# Reviewing a minibinder against lumazine synthase

The target, 6,7-dimethyl-8-ribityllumazine synthase 1: MAKIKPVHILIVEARFYDDMADAMLDGAKHALDAAGATYDIVTVPGALEIPAAIAMALDGADEGGAEYDGFVALGMVIRGETYHFDIVANESARALMDLAVSESLALGNGILTVENDEQAWARARRTEGDKGGFAARAALTMIELKQRLGAEK

The starting binder, 65 residues long: SSFFDFDPEGMSKEQLAFRLAMLYQFYGDDDALDEALDTLEANVDDPDFIAAFRDVMEEFKALRR

Here is the predicted structure of the unmutated complex.
């Protein structure tokens, strides 16, 4: 299949851990830049706020605001001593999946749930797991899927 | 109930393919690609459509390393 026109992405990032968020965002930007995509960035406090931010962006587009071909969700959830980890991890993933399916969003999920800082860094660094880059490339792949599925009847 | 439970009846082939791709991205493992393809083939009689879906899903598999 031929390369489709450049696309515009909304990156929604949670900055609960600023330094890891920097690493995740670096990976996502690098992947989008390599693909020739353009993007806007919205920052929210935590992973639970990401689905709502995407929903607000969709409402904005319906009212004449910026339109996006795809979405990249970036976040880091590290297990602690309380049950808040399970709530954040499970509810953010469920809300993202539900929104992506119900609205047919080309979404790359970069909300990571890990057990400790070592696992977080191993996934966040672009020179290691590069999960920010993965999320960006996943969004681009979902955009391609939508375009190819709509090209033939 | 889970948002991942769904009845494919009434879904267009595009809606089904999109949902299968999202489920693969979120929850996929070694066998999930084959399961997604089998599910699409069971519900869609359009070889070119299935081939396009397969191409994209192979790209996804490559991204997961």
């Amino acid at each position: 299949m031929a390369k489709i026109k450049p696309v515009h992405i909304l990156i929604v990032e949670a900055r609960f851990y600023d330094d890891m968020a920097d690493a995740m965002l670096d990976g996502a930007k690098h992947a989008l830049d390599a693909a020739g995509a353009t993007y806007d960035i919205v920052t929210v406090p935590g992973a639970l706020e990401i689905p709502a931010a995407i929903a607000m962006a969709l409402d904005g587009a319906d009212e004449g605001g910026a339109e996006y071909d795809g979405f990249v969700a970036l976040g880091m959830v590290i297990r602690g001593e309380t049950y808040h980890f399970d709530i954040v991890a499970n509810e953010s993933a469920r809300a993202l999946m539900d929104l992506a399916v119900s609205e047919s969003l080309a979404l790359g999920n970069g909300i990571l749930t890990v057990e400790n800082d070592e696992q977080a860094w191993a996934r966040a660094r672009r020179t290691e797991g590069d999960k920010g880059g993965f999320a960006a490339r996943a969004a681009l792949t979902m955009i391609e899927l939508k375009q190819r599925l709509g090209a033939e009847k | 109930s889970s948002f991942f439970d769904f009845d494919p009846e009434g879904m267009s082939k595009e809606q089904l393919a999109f949902r299968l791709a999202m489920l693969y991205q979120f929850y996929g493992d070694d066998d999930a690609l084959d399961e997604a393809l089998d599910t699409l083939e069971a519900n869609v009689d359009d070889p070119d459509f299935i081939a396009a879906f397969r191409d994209v899903m192979e790209e996804f598999k490559a991204l997961r390393r």

The site is a largely nonpolar surface spanning two target helices. One carries Ala93, Met97 and Val101, and the other runs from Phe134 through Met142 to Leu149, with charges including Glu144 and Arg148. A strand contributes Leu107 to Asn109. The binder meets this surface with its helices 1 and 3.

All structures and binding outcomes here are computed rather than measured. Each round modifies the baseline, the best design up to that point.

## Round 1: Binder positions 4 and 23

With leucine in place of Phe4 and tryptophan in place of Leu23, predicted affinity is about the same. Loop position 4 has no lasting target contact either way. On helix 1, Leu23 rests against target Met97, which the larger tryptophan only grazes. Neither swap is kept.

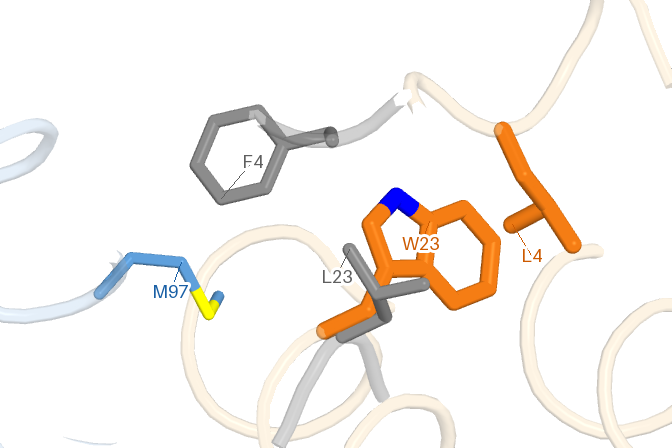
Tryptophan in place of Leu23 and leucine in place of Phe4, with target Met97; old side chains are gray, new ones orange and target residues blue. In every panel, a dashed line is a polar contact in that particular model; the text follows the consensus of the predictions, so the two can differ.

## Round 2: Binder positions 3 and 4

Asparagine in place of Phe3 and methionine in place of Phe4 leave computed binding roughly level. Neither loop position engages the target steadily before or after, which probably explains the indifference. The baseline stands.

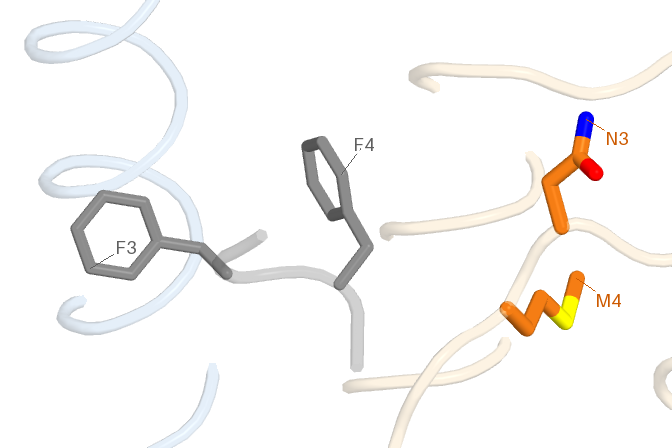
Asparagine in place of Phe3 and methionine in place of Phe4, with the old binder overlaid on the new pose and no target residue close enough to draw.

## Round 3: Binder positions 22 and 59

Aspartate in place of Met22, with tyrosine in place of Glu59, ranks lower and is dropped. Met22 nestles among target Met97, Ala100, Leu107 and Met142, while Glu59 lies near the like charge of target Glu144. The variant cannot be placed reliably. Burying a charge at 22 is a plausible cause, though neither swap is isolated.

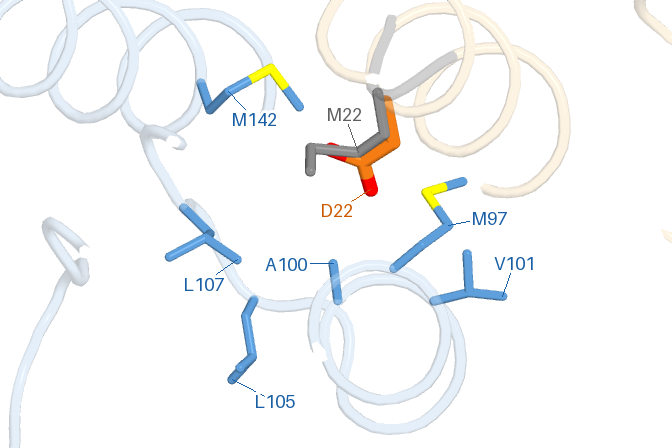
Aspartate in place of Met22, with target Met97, Ala100, Leu107 and Met142.

## Round 4: Binder positions 26 and 55

Tyrosine in place of Phe26 and asparagine in place of Asp55 are predicted to diminish binding. In the baseline, which stays, Phe26 contacts target Ala93, Leu96, Met97 and Asn109, and Asp55 forms a salt bridge with target Arg148. The new pose is uncertain. Either a hydroxyl in greasy surroundings or the lost charge could be responsible.

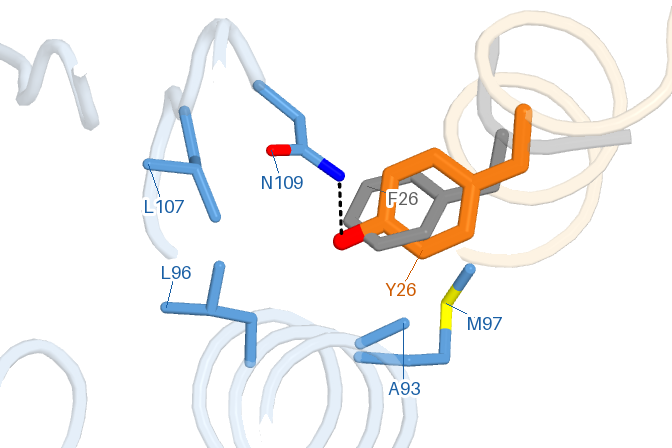
Tyrosine in place of Phe26, with target Ala93, Leu96, Met97 and Asn109.

## Round 5: Binder positions 14 and 52

With asparagine in place of Glu14 and isoleucine in place of Ala52, computed binding goes up. On helix 3, alanine scarcely reaches target Arg148, whereas isoleucine lies against both it and target Glu152. Position 14, on helix 1, loosens its contact with target Leu149. The added nonpolar bulk may help, but the gain belongs to the pair, and both enter the baseline.

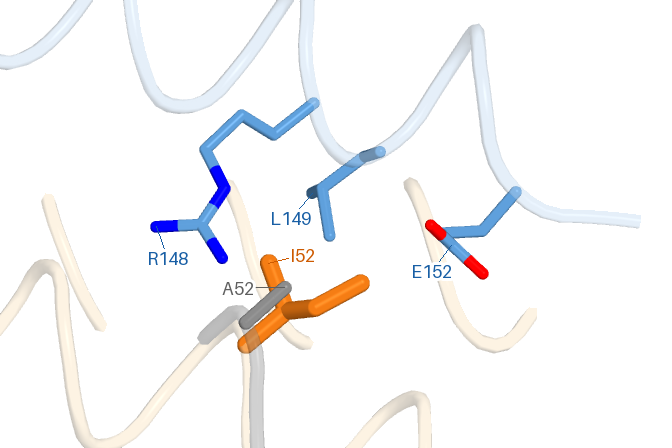
Isoleucine in place of Ala52, with target Arg148, Leu149 and Glu152.

## Round 6: Binder positions 14 and 23

Threonine in place of Asn14 and lysine in place of Leu23 rank about even with the baseline. Threonine, like asparagine, just brushes target Leu149. Lysine gives up most contact with target Met97, while binder Phe3 and Phe4 settle against target Arg94 and Met97, perhaps compensating. Neither swap carries forward.

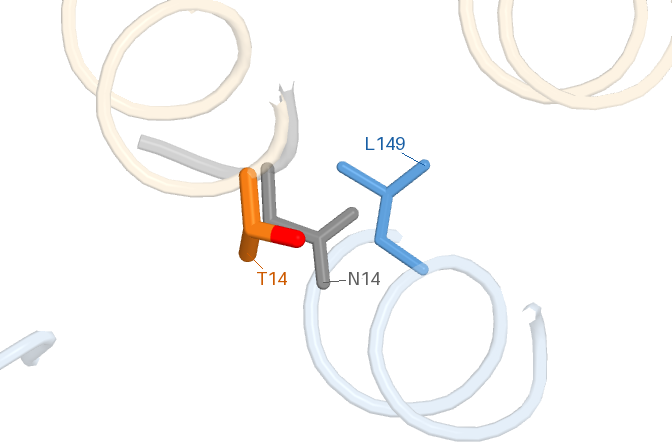
Threonine in place of Asn14, with target Leu149.

## Round 7: Binder positions 26 and 53

With tyrosine in place of Phe26 and aspartate in place of Phe53, predicted affinity is far lower, and the pair is discarded. No dependable pose emerges. Phe53 only skims target Leu145, so a charge there may instead disturb the binder's own core. Tyrosine at 26 also remains suspect.

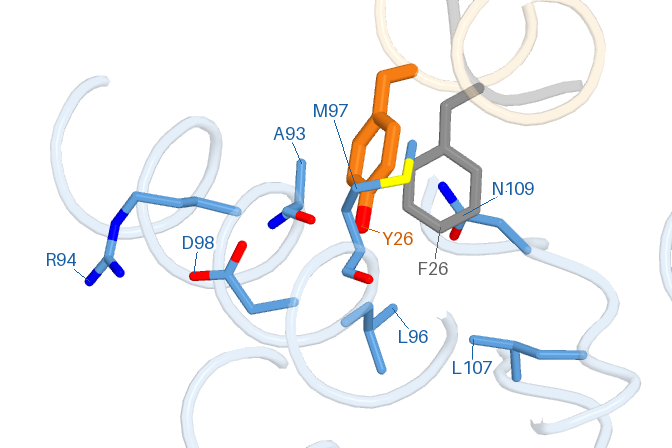
Tyrosine in place of Phe26, overlaid on the earlier design's pose, with target Ala93, Leu96, Met97 and Asn109.

## Round 8: Binder position 55

Tyrosine in place of Asp55 ranks lower. The ring lies against target Arg148, but the salt bridge is gone. This single swap suggests that a small acid suits the arginine better than an aromatic ring, whether through charge or size. Asp55 stays.

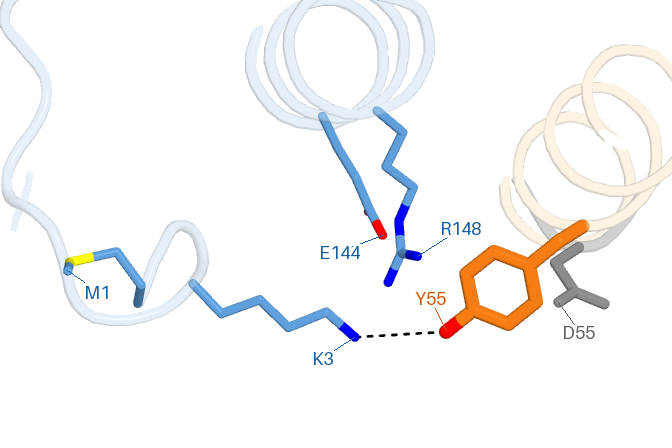
Tyrosine in place of Asp55, with target Glu144 and Arg148.

## Round 9: Binder positions 26 and 59

Leucine in place of both Phe26 and Glu59 leaves predicted affinity about level. Of the ring's partners, Leu26 retains only target Asn109. Leu59 removes a like charge beside target Glu144 but makes little contact. The effects may both be small, or may cancel. The baseline is unchanged.

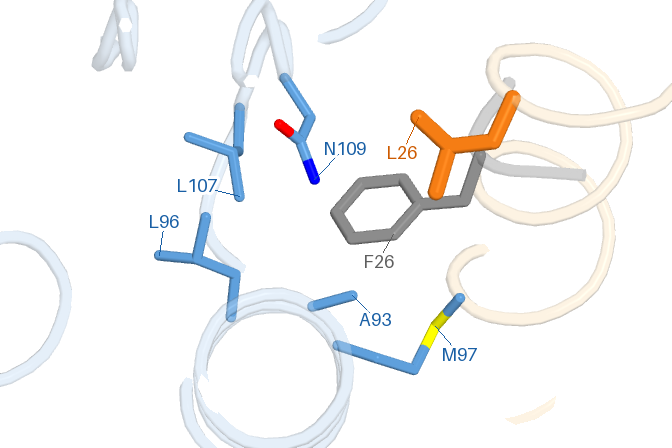
Leucine in place of Phe26, with target Ala93, Met97 and Asn109.

## Round 10: Binder positions 26 and 52

With alanine in place of Phe26 and histidine in place of Ile52, computed binding goes down sharply. The pose is too uncertain to read. Alanine removes the ring beside target Met97, and histidine puts a polar ring where isoleucine meets target Arg148 and Glu152. Either could contribute, and neither is kept.

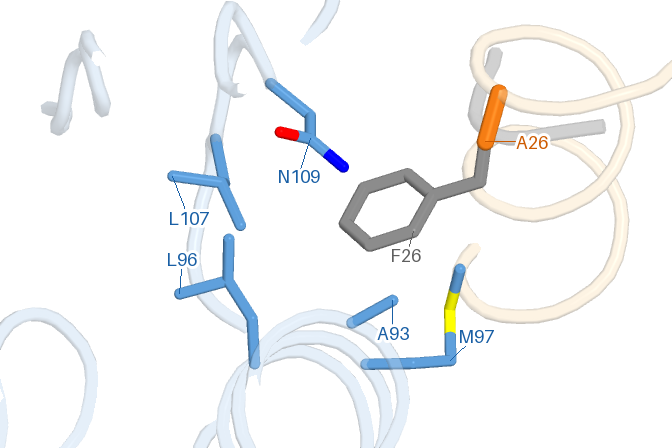
Alanine in place of Phe26, with target Ala93, Met97 and Asn109.

## Round 11: Binder positions 23 and 55

Tryptophan in place of Leu23 and histidine in place of Asp55 are predicted to diminish binding, so both are dropped. Tryptophan again grazes target Met97. Histidine loses the salt bridge and only brushes target Glu144 and Arg148. Since tryptophan is tolerated in round 1, histidine is the likelier cause.

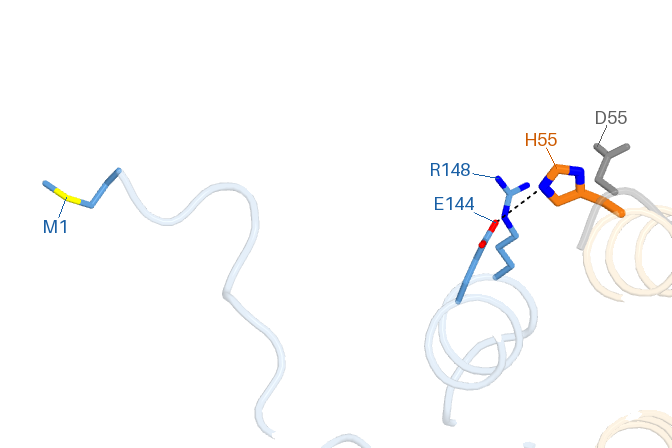
Histidine in place of Asp55, with target Glu144 and Arg148.

## Round 12: Binder position 22

Leucine in place of Met22 ranks about the same. It keeps target Met97, Ala100 and Met142 as partners and trades Leu107 for Val101. The pocket apparently accepts another nonpolar side chain of similar size. Methionine remains in the baseline.

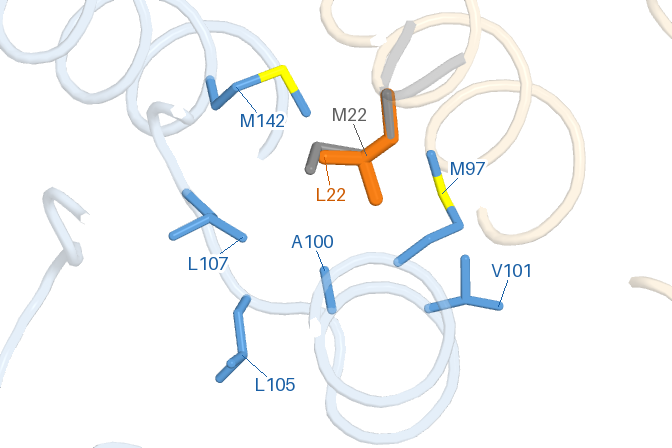
Leucine in place of Met22, with target Met97, Ala100, Val101, Leu107 and Met142.

## Round 13: Binder positions 26 and 55

With serine in place of Phe26 and leucine in place of Asp55, computed binding holds roughly steady. Serine hardly reaches target Asn109, and leucine replaces the salt bridge to target Arg148 with a glancing touch. Binder Gln15 and Arg19 pick up target Val101 and Met97, but the contacts do not really explain why the losses cost so little. Neither swap is adopted.

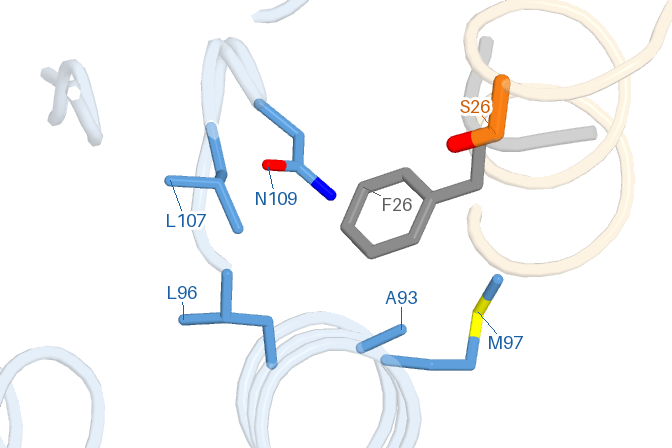
Serine in place of Phe26, with target Ala93, Met97 and Asn109.

## Round 14: Binder positions 56 and 65

Arginine in place of Val56 and lysine in place of Arg65 rank far lower and are discarded. Valine sits against target Leu145. Arginine adds target Thr141 and a salt bridge to Glu144, but binder Met22 and Gln25 lose target Met142 and Ala138. Position 65 has no stable contact either way, so the bulky charge at 56 may be unsettling nearby packing.

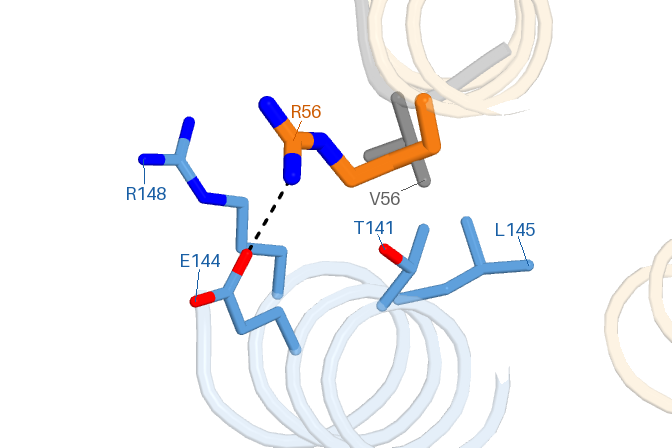
Arginine in place of Val56, with target Thr141, Glu144, Leu145 and Arg148.

## Round 15: Binder positions 52 and 55

With glycine in place of Ile52 and lysine in place of Asp55, predicted affinity is much lower. Glycine gives up most packing against target Arg148 and Glu152, and lysine loses the salt bridge without finding another partner. Charge repulsion from target Arg148 and a less stable helix may add to the cost. The baseline stands.

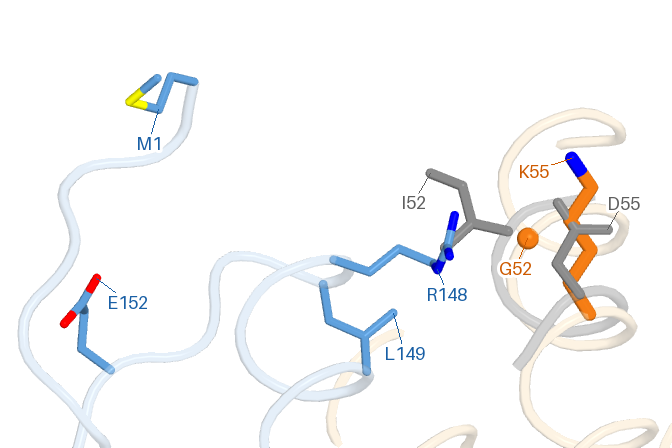
Glycine in place of Ile52 and lysine in place of Asp55, with target Arg148, Leu149 and Glu152.

## Round 16: Binder positions 23 and 26

Valine in place of both Leu23 and Phe26 makes little difference to computed binding. The shorter side chains only skim target Met97 and Asn109, respectively. Binder Arg19 gains contact with target Met97, possibly offsetting the loss. Neither valine is retained.

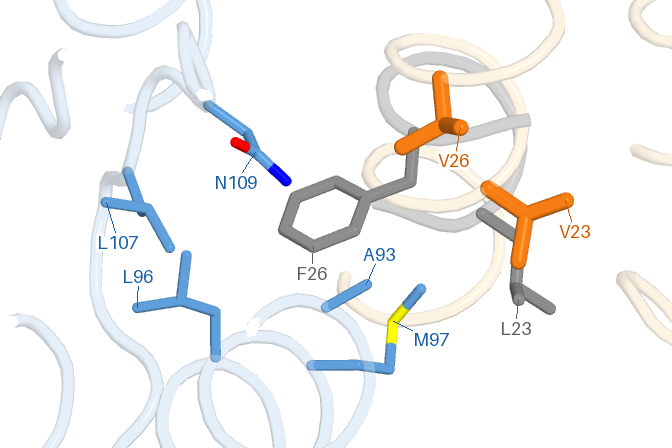
Valine in place of Leu23 and Phe26, with target Ala93, Met97 and Asn109.

## Round 17: Binder positions 55 and 63

Tyrosine in place of Asp55 and histidine in place of Leu63 rank lower and are set aside. Tyrosine again trades the salt bridge for packing against target Arg148. Leu63 contacts target Phe134 and Arg137, while histidine merely brushes the latter. Tyrosine alone already lowers the ranking, so histidine's share is unclear.

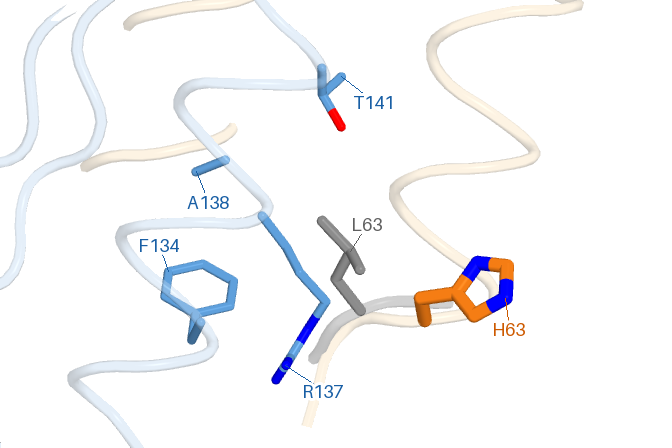
Histidine in place of Leu63, with target Phe134 and Arg137.

## Round 18: Binder positions 26 and 63

Methionine in place of Phe26 and isoleucine in place of Leu63 are predicted to boost binding. Met26 keeps target Ala93 and Asn109 while releasing Leu96 and Met97, and Ile63 preserves contact with target Phe134 and Arg137. Binder Phe53, Val56 and Arg64 gain target Leu145, Arg148 and Phe134, respectively, suggesting that helix 3 seats better. Neither swap can be credited alone, and both join the baseline.

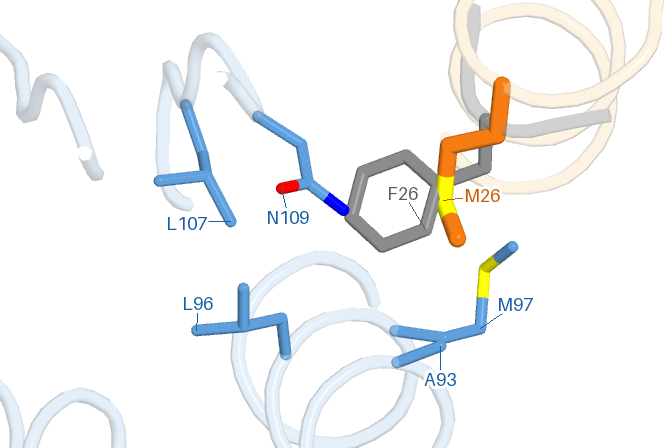
Methionine in place of Phe26, with target Ala93, Met97 and Asn109.

## Round 19: Binder position 64

With alanine in place of Arg64, predicted affinity is higher, and the swap is kept. Both side chains touch target Phe134 from the end of helix 3. Binder Ile63 loses target Phe134 and Arg137, and binder Phe60 loses target Met142, so the contacts do not explain the gain. Removing a long, flexible, charged side chain may make this end easier to seat.

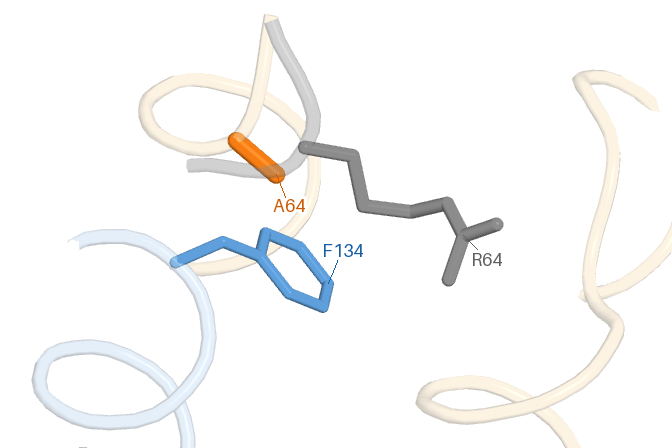
Alanine in place of Arg64, with target Phe134.

## The resulting design

The best design overall: SSFFDFDPEGMSKNQLAFRLAMLYQMYGDDDALDEALDTLEANVDDPDFIAIFRDVMEEFKAIAR

It carries Asn14, Met26, Ile52, Ile63 and Ala64, ranks far higher than the start, and has a confidently predicted interface.

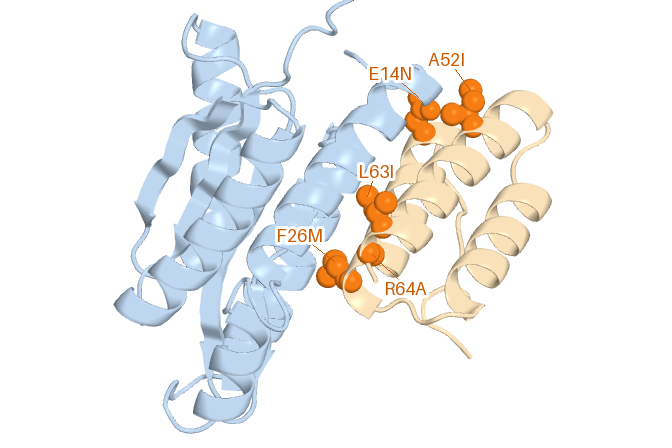
The whole final complex, with the target pale blue, the binder pale orange and side chains that differ from the start as orange spheres.

## What this target wants from a binder

The predictions favor a nonpolar center. On binder helix 1, Phe18, Ala21 and Met22 gather around target Met142, while Gln25 hydrogen-bonds to the backbone of target Leu107 and Asn109. On helix 3, Phe49, Phe53, Val56 and Phe60 line the target helix from Leu149 back to Phe134. Methionine or leucine serves at 22. Positions 18, 21, 25, 49 and 60 are never varied, so their roles rest on modelled contacts alone.

Beside target Arg148, the predictions favor isoleucine at binder position 52, introduced together with Asn14, and aspartate at 55. That salt bridge appears useful but dispensable, since leucine paired with Ser26 holds level. Near target Phe134, alanine outranks arginine at 64. Methionine at 26 is favored together with Ile63, although leucine, valine and serine at 26 are tolerated in their respective pairs.

The predictions argue directly against tyrosine at binder position 55. From paired swaps, and so less firmly, they also argue against charges at 22, 53 and 56, glycine or histidine at 52, tyrosine or alanine at 26, and asparagine, histidine or lysine at 55.